# Designing a minibinder for a bacterial deaminase-reductase domain protein

The target is a bacterial bifunctional deaminase-reductase C-terminal domain-containing protein from the Microgenomates group.

Target sequence: MEVIILAAITADGFIARSPDDRSFDWNSAEDKQFYVQTIKSADAVVMSSKSFRIIKKFPRGLTFAVYTRKPDDFKNHRPDVIKAFPTQDSPQQLIQKLQKSGFKKIVIAGGSSIFNLFLKAGVVNQLFLTVEPILFGQGVNLLNQLVNIKLKLVKCTHLSLRTILLEYDVLN

Starting binder, 73 residues: MELRKMYVVRIRYEDENGELLGEEVLTFPEEIEEEKAFNYAFEVAVDRMAPPPDVDMIEVEIDLEEVDEDEEQ

This is the structural model for those sequences.
Amino acid sequence: MEVIILAAITADGFIARSPDDRSFDWNSAEDKQFYVQTIKSADAVVMSSKSFRIIKKFPRGLTFAVYTRKPDDFKNHRPDVIKAFPTQDSPQQLIQKLQKSGFKKIVIAGGSSIFNLFLKAGVVNQLFLTVEPILFGQGVNLLNQLVNIKLKLVKCTHLSLRTILLEYDVLN
Amino acid sequence: MELRKMYVVRIRYEDENGELLGEEVLTFPEEIEEEKAFNYAFEVAVDRMAPPPDVDMIEVEIDLEEVDEDEEQ
Repeated sequence: MEVIILAAITADGFIARSPDDRSFDWNSAEDKQFYVQTIKSADAVVMSSKSFRIIKKFPRGLTFAVYTRKPDDFKNHRPDVIKAFPTQDSPQQLIQKLQKSGFKKIVIAGGSSIFNLFLKAGVVNQLFLTVEPILFGQGVNLLNQLVNIKLKLVKCTHLSLRTILLEYDVLN
Repeated sequence: MELRKMYVVRIRYEDENGELLGEEVLTFPEEIEEEKAFNYAFEVAVDRMAPPPDVDMIEVEIDLEEVDEDEEQ
């Protein structure tokens, strides 16, 4: 099972200006293209209900696992149209269920609490960070709880003259 | 004229080249709690969706808008 955290950050490390801010409003076109390409290559995308309410794009056949405290408020009578389901499982439990269903590649798309949840569980293999040439000075951090996790830089790619993609292996 | 708040859901269907295949627009009264209104609006929109067979991307936008009651025809 491949488990990848995917995020765009500012040069000073923020994923958003505020909890209601959308990365779509400030990230580069190249990051938008990389994001869509990456989720289309995955079997499932995992995110919070707050992040799910912000996204607009649903590629054909992609499964969305949505962390919510109110799963009964999340109903999907048409999984043939958009495959989305609520979850309160631990990361290990969710990954086990997805593996049993034949899933091989999972993208964790945020926000901060979901990134922390999965990193603390020790189940994340890779971290893909797009670094945008923007400073917020304050905002929503990539992570919202203390961790001490080491990374190995595997690849650095210029998505453009101004935007860099960093690919890390997570050393659990 | 009196304005009222409505949830407006705009659905776009795109092919593999990003070309528009079709659109749908749905509206709902604002009378539901905001967080529940989003989940409800998304649920009804998905139930209503009729994607063409060559759809590659579905785009969904849900907004709370003010509309003029006298101009709903």

The site combines the target's hydrophobic Phe52, Phe58, Val81 and Ile82 with basic residues such as Arg53, Lys56, Lys57 and Arg60. The binder meets it with its first helix, its third strand and the loop between them.

All structures here are modeled, so every effect on binding is a prediction, not a measurement. Mutations are always in the binder, and each design is made from and compared with the baseline, the best design so far.

## Design 1

What do Phe38Gln and Val60His do to the starting binder?

Result: The pair is predicted to impair binding severely. In the baseline, helix residue Phe38 rests against the target's Arg53, while strand residue Val60 touches the target's Phe58 and pairs backbones with its Lys56. The mutant cannot be placed reliably, plausibly because polar groups replace hydrophobic surface on both helix and strand.

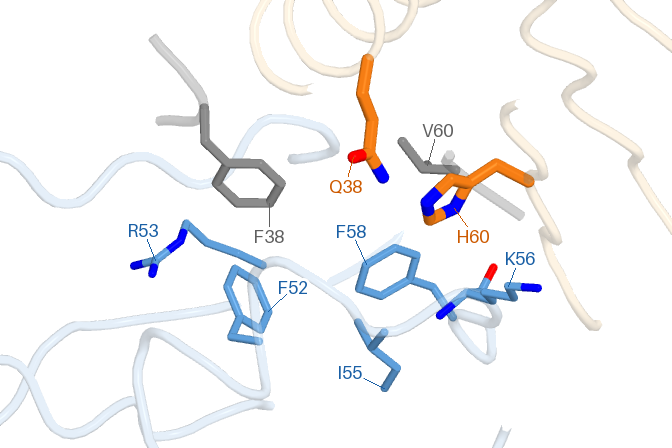
Val60His and Phe38Gln near target Phe52, Arg53, Lys56 and Phe58, with old side chains gray, new ones orange and target residues blue. These views use one predicted model apiece and draw its polar contacts as dashes; the text goes by what most predictions agree on, which may be fewer bonds.

## Design 2

How does the binder fare with Glu43Ala and Met49Gln in its helix?

Result: Predicted binding is greatly impaired. Glu43 lies against the target's Lys75 and hydrogen-bonds to its His77, and Met49 covers the target's Val81 and Ile82. No dependable complex emerges. Alanine cannot make that side-chain bond and glutamine is less hydrophobic than methionine, so either could be responsible.

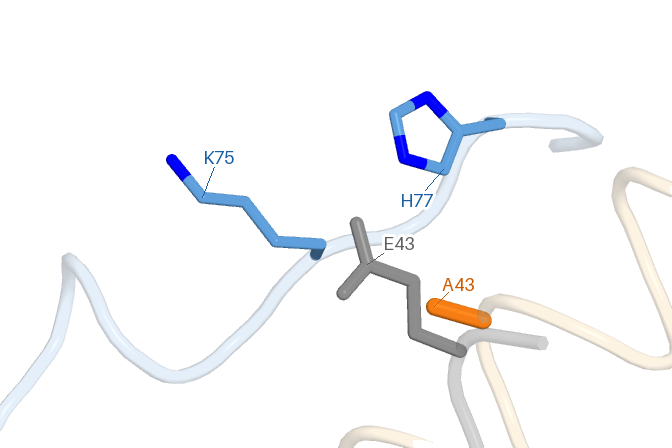
Glu43Ala beside target Lys75 and His77.

## Design 3

What follows from Val46Trp, Pro53Gln and Val55Lys?

Result: Together they are predicted to impair binding sharply. Val46, in the helix, touches the target's Arg78, and the loop backbone at Pro53 and Val55 hydrogen-bonds to the target's Arg60. The mutant's position is uncertain. Tryptophan may be too bulky, and lysine brings positive charge toward an arginine.

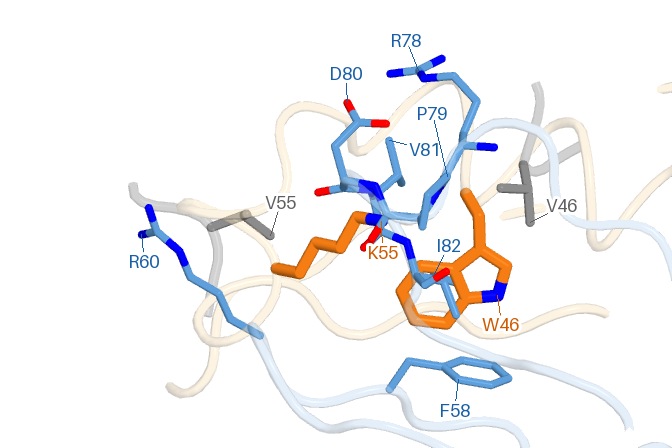
Val46Trp and Val55Lys laid onto the baseline's pose, near target Arg60, Arg78, Val81 and Ile82.

## Design 4

What happens with Ile58Leu and Val60Ile in the third strand?

Result: This pair is predicted to improve binding and becomes the baseline. Both positions keep their backbone bonds, to the target's Phe58 and Lys56 respectively. Leu58 leans on the target's Phe58 where isoleucine met Ile82, and Ile60 still touches that same ring with a larger side chain.

The binder's helix also changes partners: Glu34 gains a salt bridge to target Arg53 and Glu35 a hydrogen bond to target Ser49, while bonds to target Asp73 and Arg78 disappear. A closer hydrophobic fit may explain the gain, but neither mutation is tested alone.

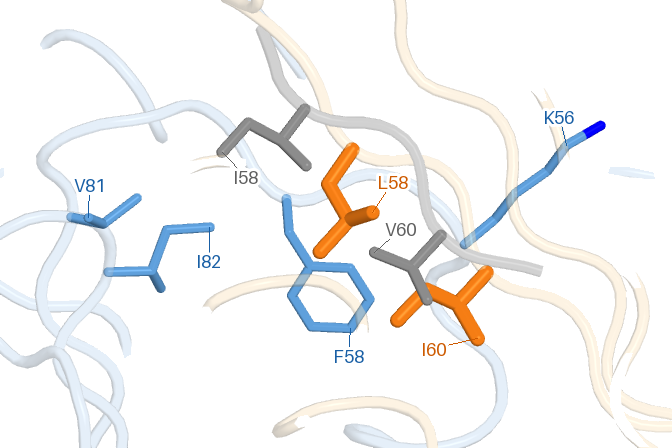
Ile58Leu and Val60Ile beside target Lys56, Phe58, Val81 and Ile82.

## Design 5

What is the effect of Glu33Asp, Val46Glu and Glu59Asp?

Result: A large impairment of binding is predicted. The baseline's Glu33 and Glu59 form salt bridges with the target's Lys70 and Lys57, and Val46 now sits against the target's Val81 and Ile82. The mutant has no trustworthy placement. The shorter aspartates may not reach, and glutamate puts charge against a hydrophobic patch.

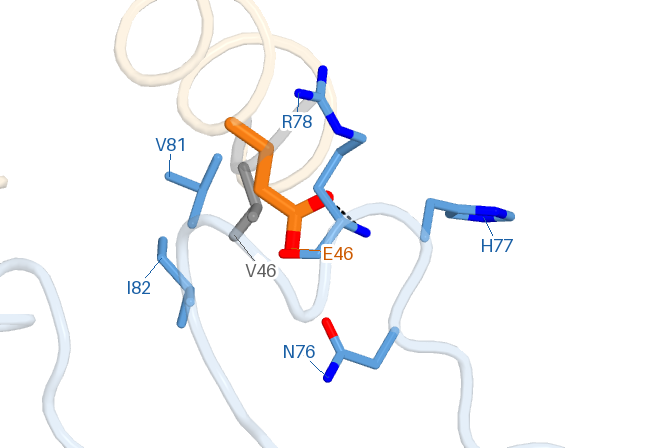
Val46Glu near target His77, Arg78, Val81 and Ile82.

## Design 6

How do Ile11Val, Tyr40Glu and Gln73Asn affect the complex?

Result: They are predicted to impair binding heavily. None of these positions, in the first strand, helix and tail, steadily touches the target before or after, so direct contacts do not explain the outcome. Elsewhere, the binder's Glu33 and Glu34 lose salt bridges to target Lys70 and Arg53, while its backbone gains bonds to target Arg78. Altered packing within the binder is one possibility.

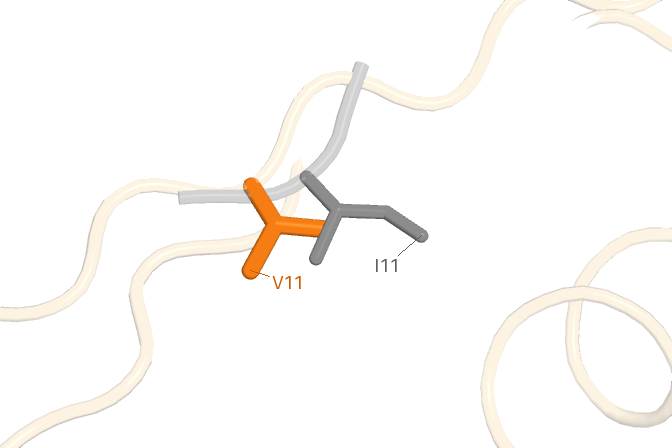
Ile11Val, with the baseline laid onto the new pose and no target residue close enough to show.

## Design 7

What comes of Glu34Asp, Phe42Met and Ala50Tyr, all in the helix?

Result: Binding is predicted to be badly impaired. Glu34 forms salt bridges with the target's Lys50 and Arg53, Phe42 nestles against its Phe52, Phe58 and Ala84, and Ala50 only grazes the surface. None of the replacements holds a steady contact. Lost aromatic packing, a shorter acid or crowding by tyrosine could each contribute.

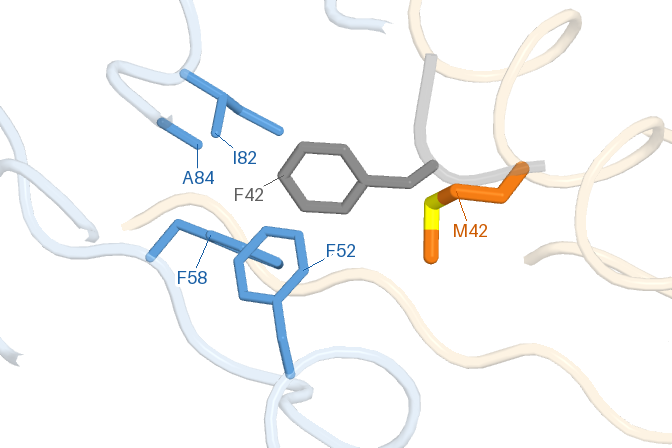
Phe42Met with target Phe52, Phe58, Ile82 and Ala84.

## Design 8

What changes with Lys5Glu, Pro52Asn and Glu72Ala?

Result: Predicted binding improves, and this design becomes the baseline. Positions 5 and 72, in the first strand and tail, have no stable target contact either way. Pro52 has none, but Asn52 makes a backbone hydrogen bond to the target's Arg60. The binder's Leu58 loses its side-chain contact with target Phe58 and lies against Ile82. Asparagine may help the loop settle, though the three mutations cannot be separated.

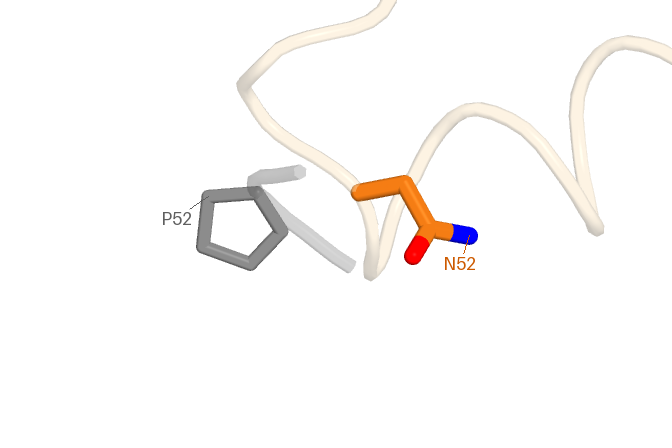
Pro52Asn, with no target residue near enough to be drawn.

## Design 9

Where do Asn52Leu, Met57Asn and Ile60Lys lead?

Result: The set is predicted to impair binding greatly. Besides Asn52's bond to target Arg60, the baseline has Met57 spread over the target's Val36, Lys57, Phe58 and Pro59, and Ile60 against target Phe58. No reliable arrangement is found for the mutant. Asparagine and lysine probably make poor substitutes for the strand's hydrophobic side chains.

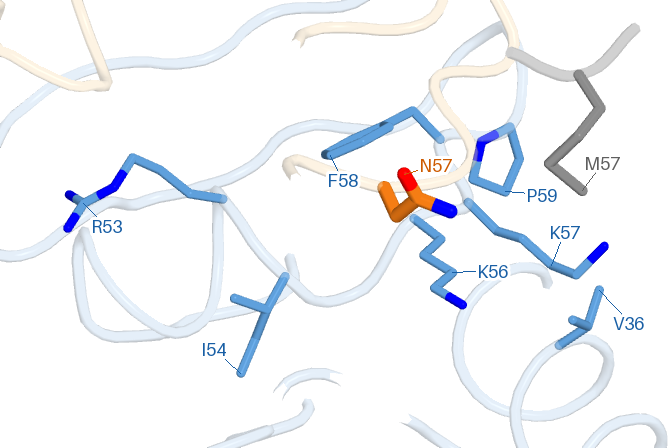
Met57Asn laid onto the baseline's pose, near target Val36, Lys57, Phe58 and Pro59.

## Design 10

What do Asn52Asp, Glu59Ala and Glu61Gln do?

Result: The prediction is a major impairment of binding. Asp52 only brushes the target's Arg60, without asparagine's backbone bond. Since the leucine mutant also fares poorly, merely removing proline may not be enough here. Ala59 loses the salt bridge to target Lys57, and Gln61 still touches target Lys56 but without the ion pair. The strand's negative charge probably matters beside these lysines.

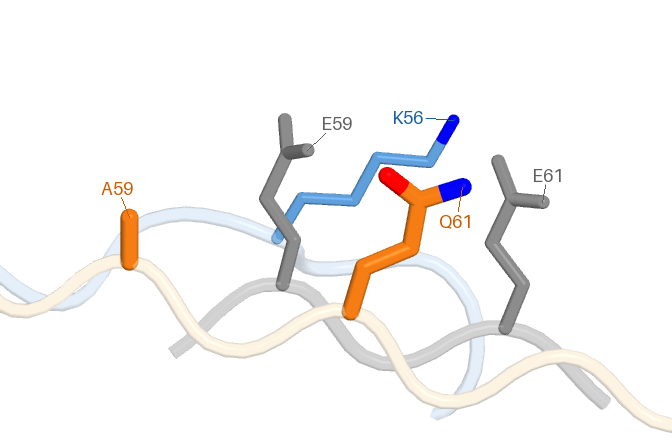
Glu61Gln and Glu59Ala near target Lys56, with the baseline laid onto the new pose.

## Design 11

How does the binder respond to Phe38Ile, Asp56Glu and Leu58Gly?

Result: These are predicted to impair binding severely. Phe38 now contacts the target's Phe52, Arg53 and Phe58. Asp56 forms a salt bridge with target Lys40 and pairs backbones with Arg60, while Leu58 pairs with target Phe58. The mutant's placement is unresolved. Isoleucine lacks the ring, glutamate changes the acid's reach, and glycine may loosen the strand.

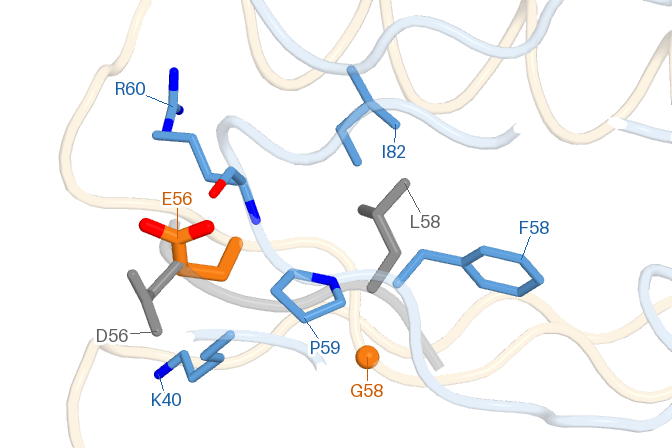
Asp56Glu and Leu58Gly laid onto the baseline's pose, near target Lys40, Phe58, Arg60 and Ile82.

## Design 12

What is the outcome of Phe38Glu with Glu59Gln?

Result: Modeled binding is strongly impaired. Glu38 gains a salt bridge with the target's Arg53 but gives up contact with its Phe52 and Phe58. Gln59 remains against target Lys57 without a salt bridge, and the binder's Glu33 and Glu35 lose polar contacts too. The new ion pair apparently cannot offset these losses.

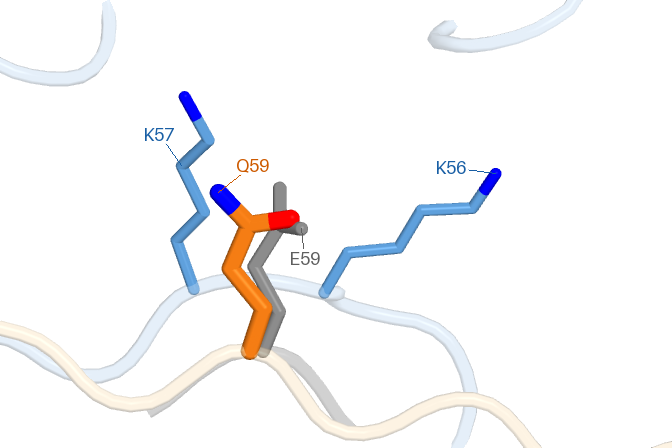
Glu59Gln beside target Lys56 and Lys57.

## Design 13

What happens with Lys36Arg, Phe38Arg and Ala50Arg along the helix?

Result: The trio is predicted to impair binding by a wide margin. Arg36 turns a simple contact with target Asp73 into a salt bridge. Arg38 hydrogen-bonds to the target's backbone at Phe52, Arg53 and Ile55 but loses the aromatic packing, and position 50 moves from target Arg78 to Pro79. The binder's Glu33 and Glu34 lose salt bridges. Added positive charge may suit this basic surface poorly.

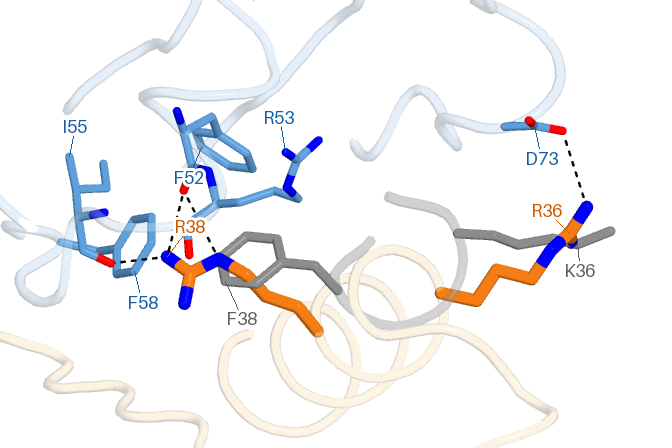
Phe38Arg and Lys36Arg near target Phe52, Arg53, Ile55, Phe58 and Asp73.

## Design 14

How do Glu14Arg, Asp56Gly and Leu58Phe compare with the baseline?

Result: Binding is again predicted to be greatly impaired. In the first strand, Arg14 loses glutamate's faint contact with target Lys57. Gly56 keeps the backbone pairing with target Arg60 but not the salt bridge to Lys40. Phe58 of the binder keeps its backbone bond and touches both Phe58 and Ile82 of the target. Removing acids may outweigh that extra packing, and the binder's Glu34 and Glu35 also lose bonds.

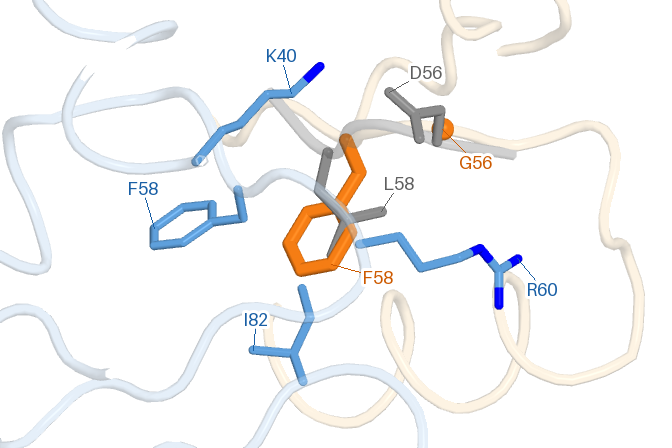
Leu58Phe and Asp56Gly near target Lys40, Phe58, Arg60 and Ile82.

## Design 15

What results from Glu33Lys, Phe38Met and Ala50Leu?

Result: They are predicted to impair binding drastically. Glu33's salt bridge to target Lys70, Phe38's contacts around target Arg53 and Ala50's contact with target Arg78 all vanish, with nothing steady in their place. Lysine may repel lysine, and methionine may not substitute for a flat ring.

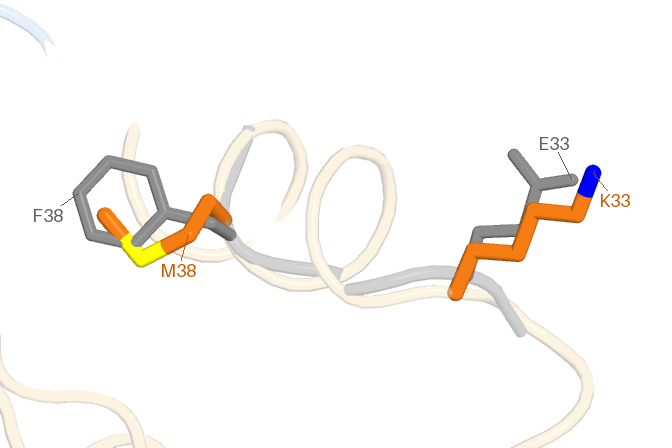
Phe38Met and Glu33Lys, with the baseline laid onto the new pose and no target residue close enough to show.

## What the target wants

Design 8 is the best overall, carrying Lys5Glu, Pro52Asn, Ile58Leu, Val60Ile and Glu72Ala. Its interface is modeled with confidence, and it is predicted to bind far better than the starting binder.

Final sequence: MELREMYVVRIRYEDENGELLGEEVLTFPEEIEEEKAFNYAFEVAVDRMAPNPDVDMLEIEIDLEEVDEDEAQ

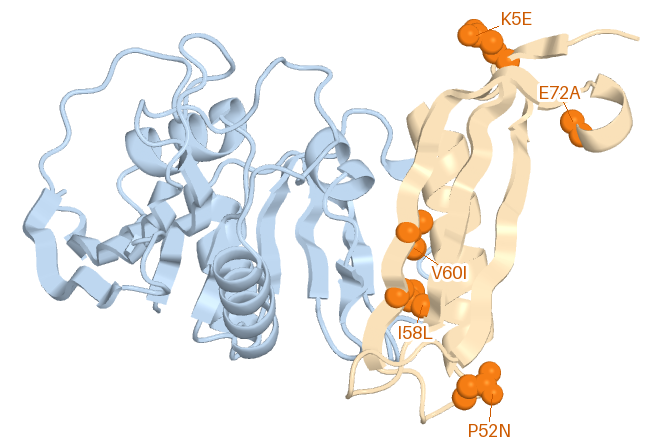
The final complex, with the target pale blue, the binder pale orange and side chains that differ from the start as orange spheres.

Because mutations come in groups, preferences at single positions are inferences. The predictions favor a hydrophobic center: binder Phe38 and Phe42 against the target's Phe52 and Phe58, and binder Val46 and Met49 against its Val81 and Ile82. They also favor a strand paired with the target's backbone, bearing Met57, Leu58 and Ile60, preceded by a loop in which Asn52 bonds to target Arg60.

Around this center, they favor acids facing the target's bases: binder Glu33, Glu34, Asp56, Glu59 and Glu61 meet target Lys70, Arg53, Lys40, Lys57 and Lys56, respectively. The binder's Glu35 and Glu43 add hydrogen bonds.

The predictions argue against replacing Phe38, making the hydrophobic center polar, enlarging Ala50, putting glycine in the pairing strand, and shortening or removing the acids that form salt bridges. Even positions away from the target call for care, and a new salt bridge is a poor trade if the surrounding contacts are lost.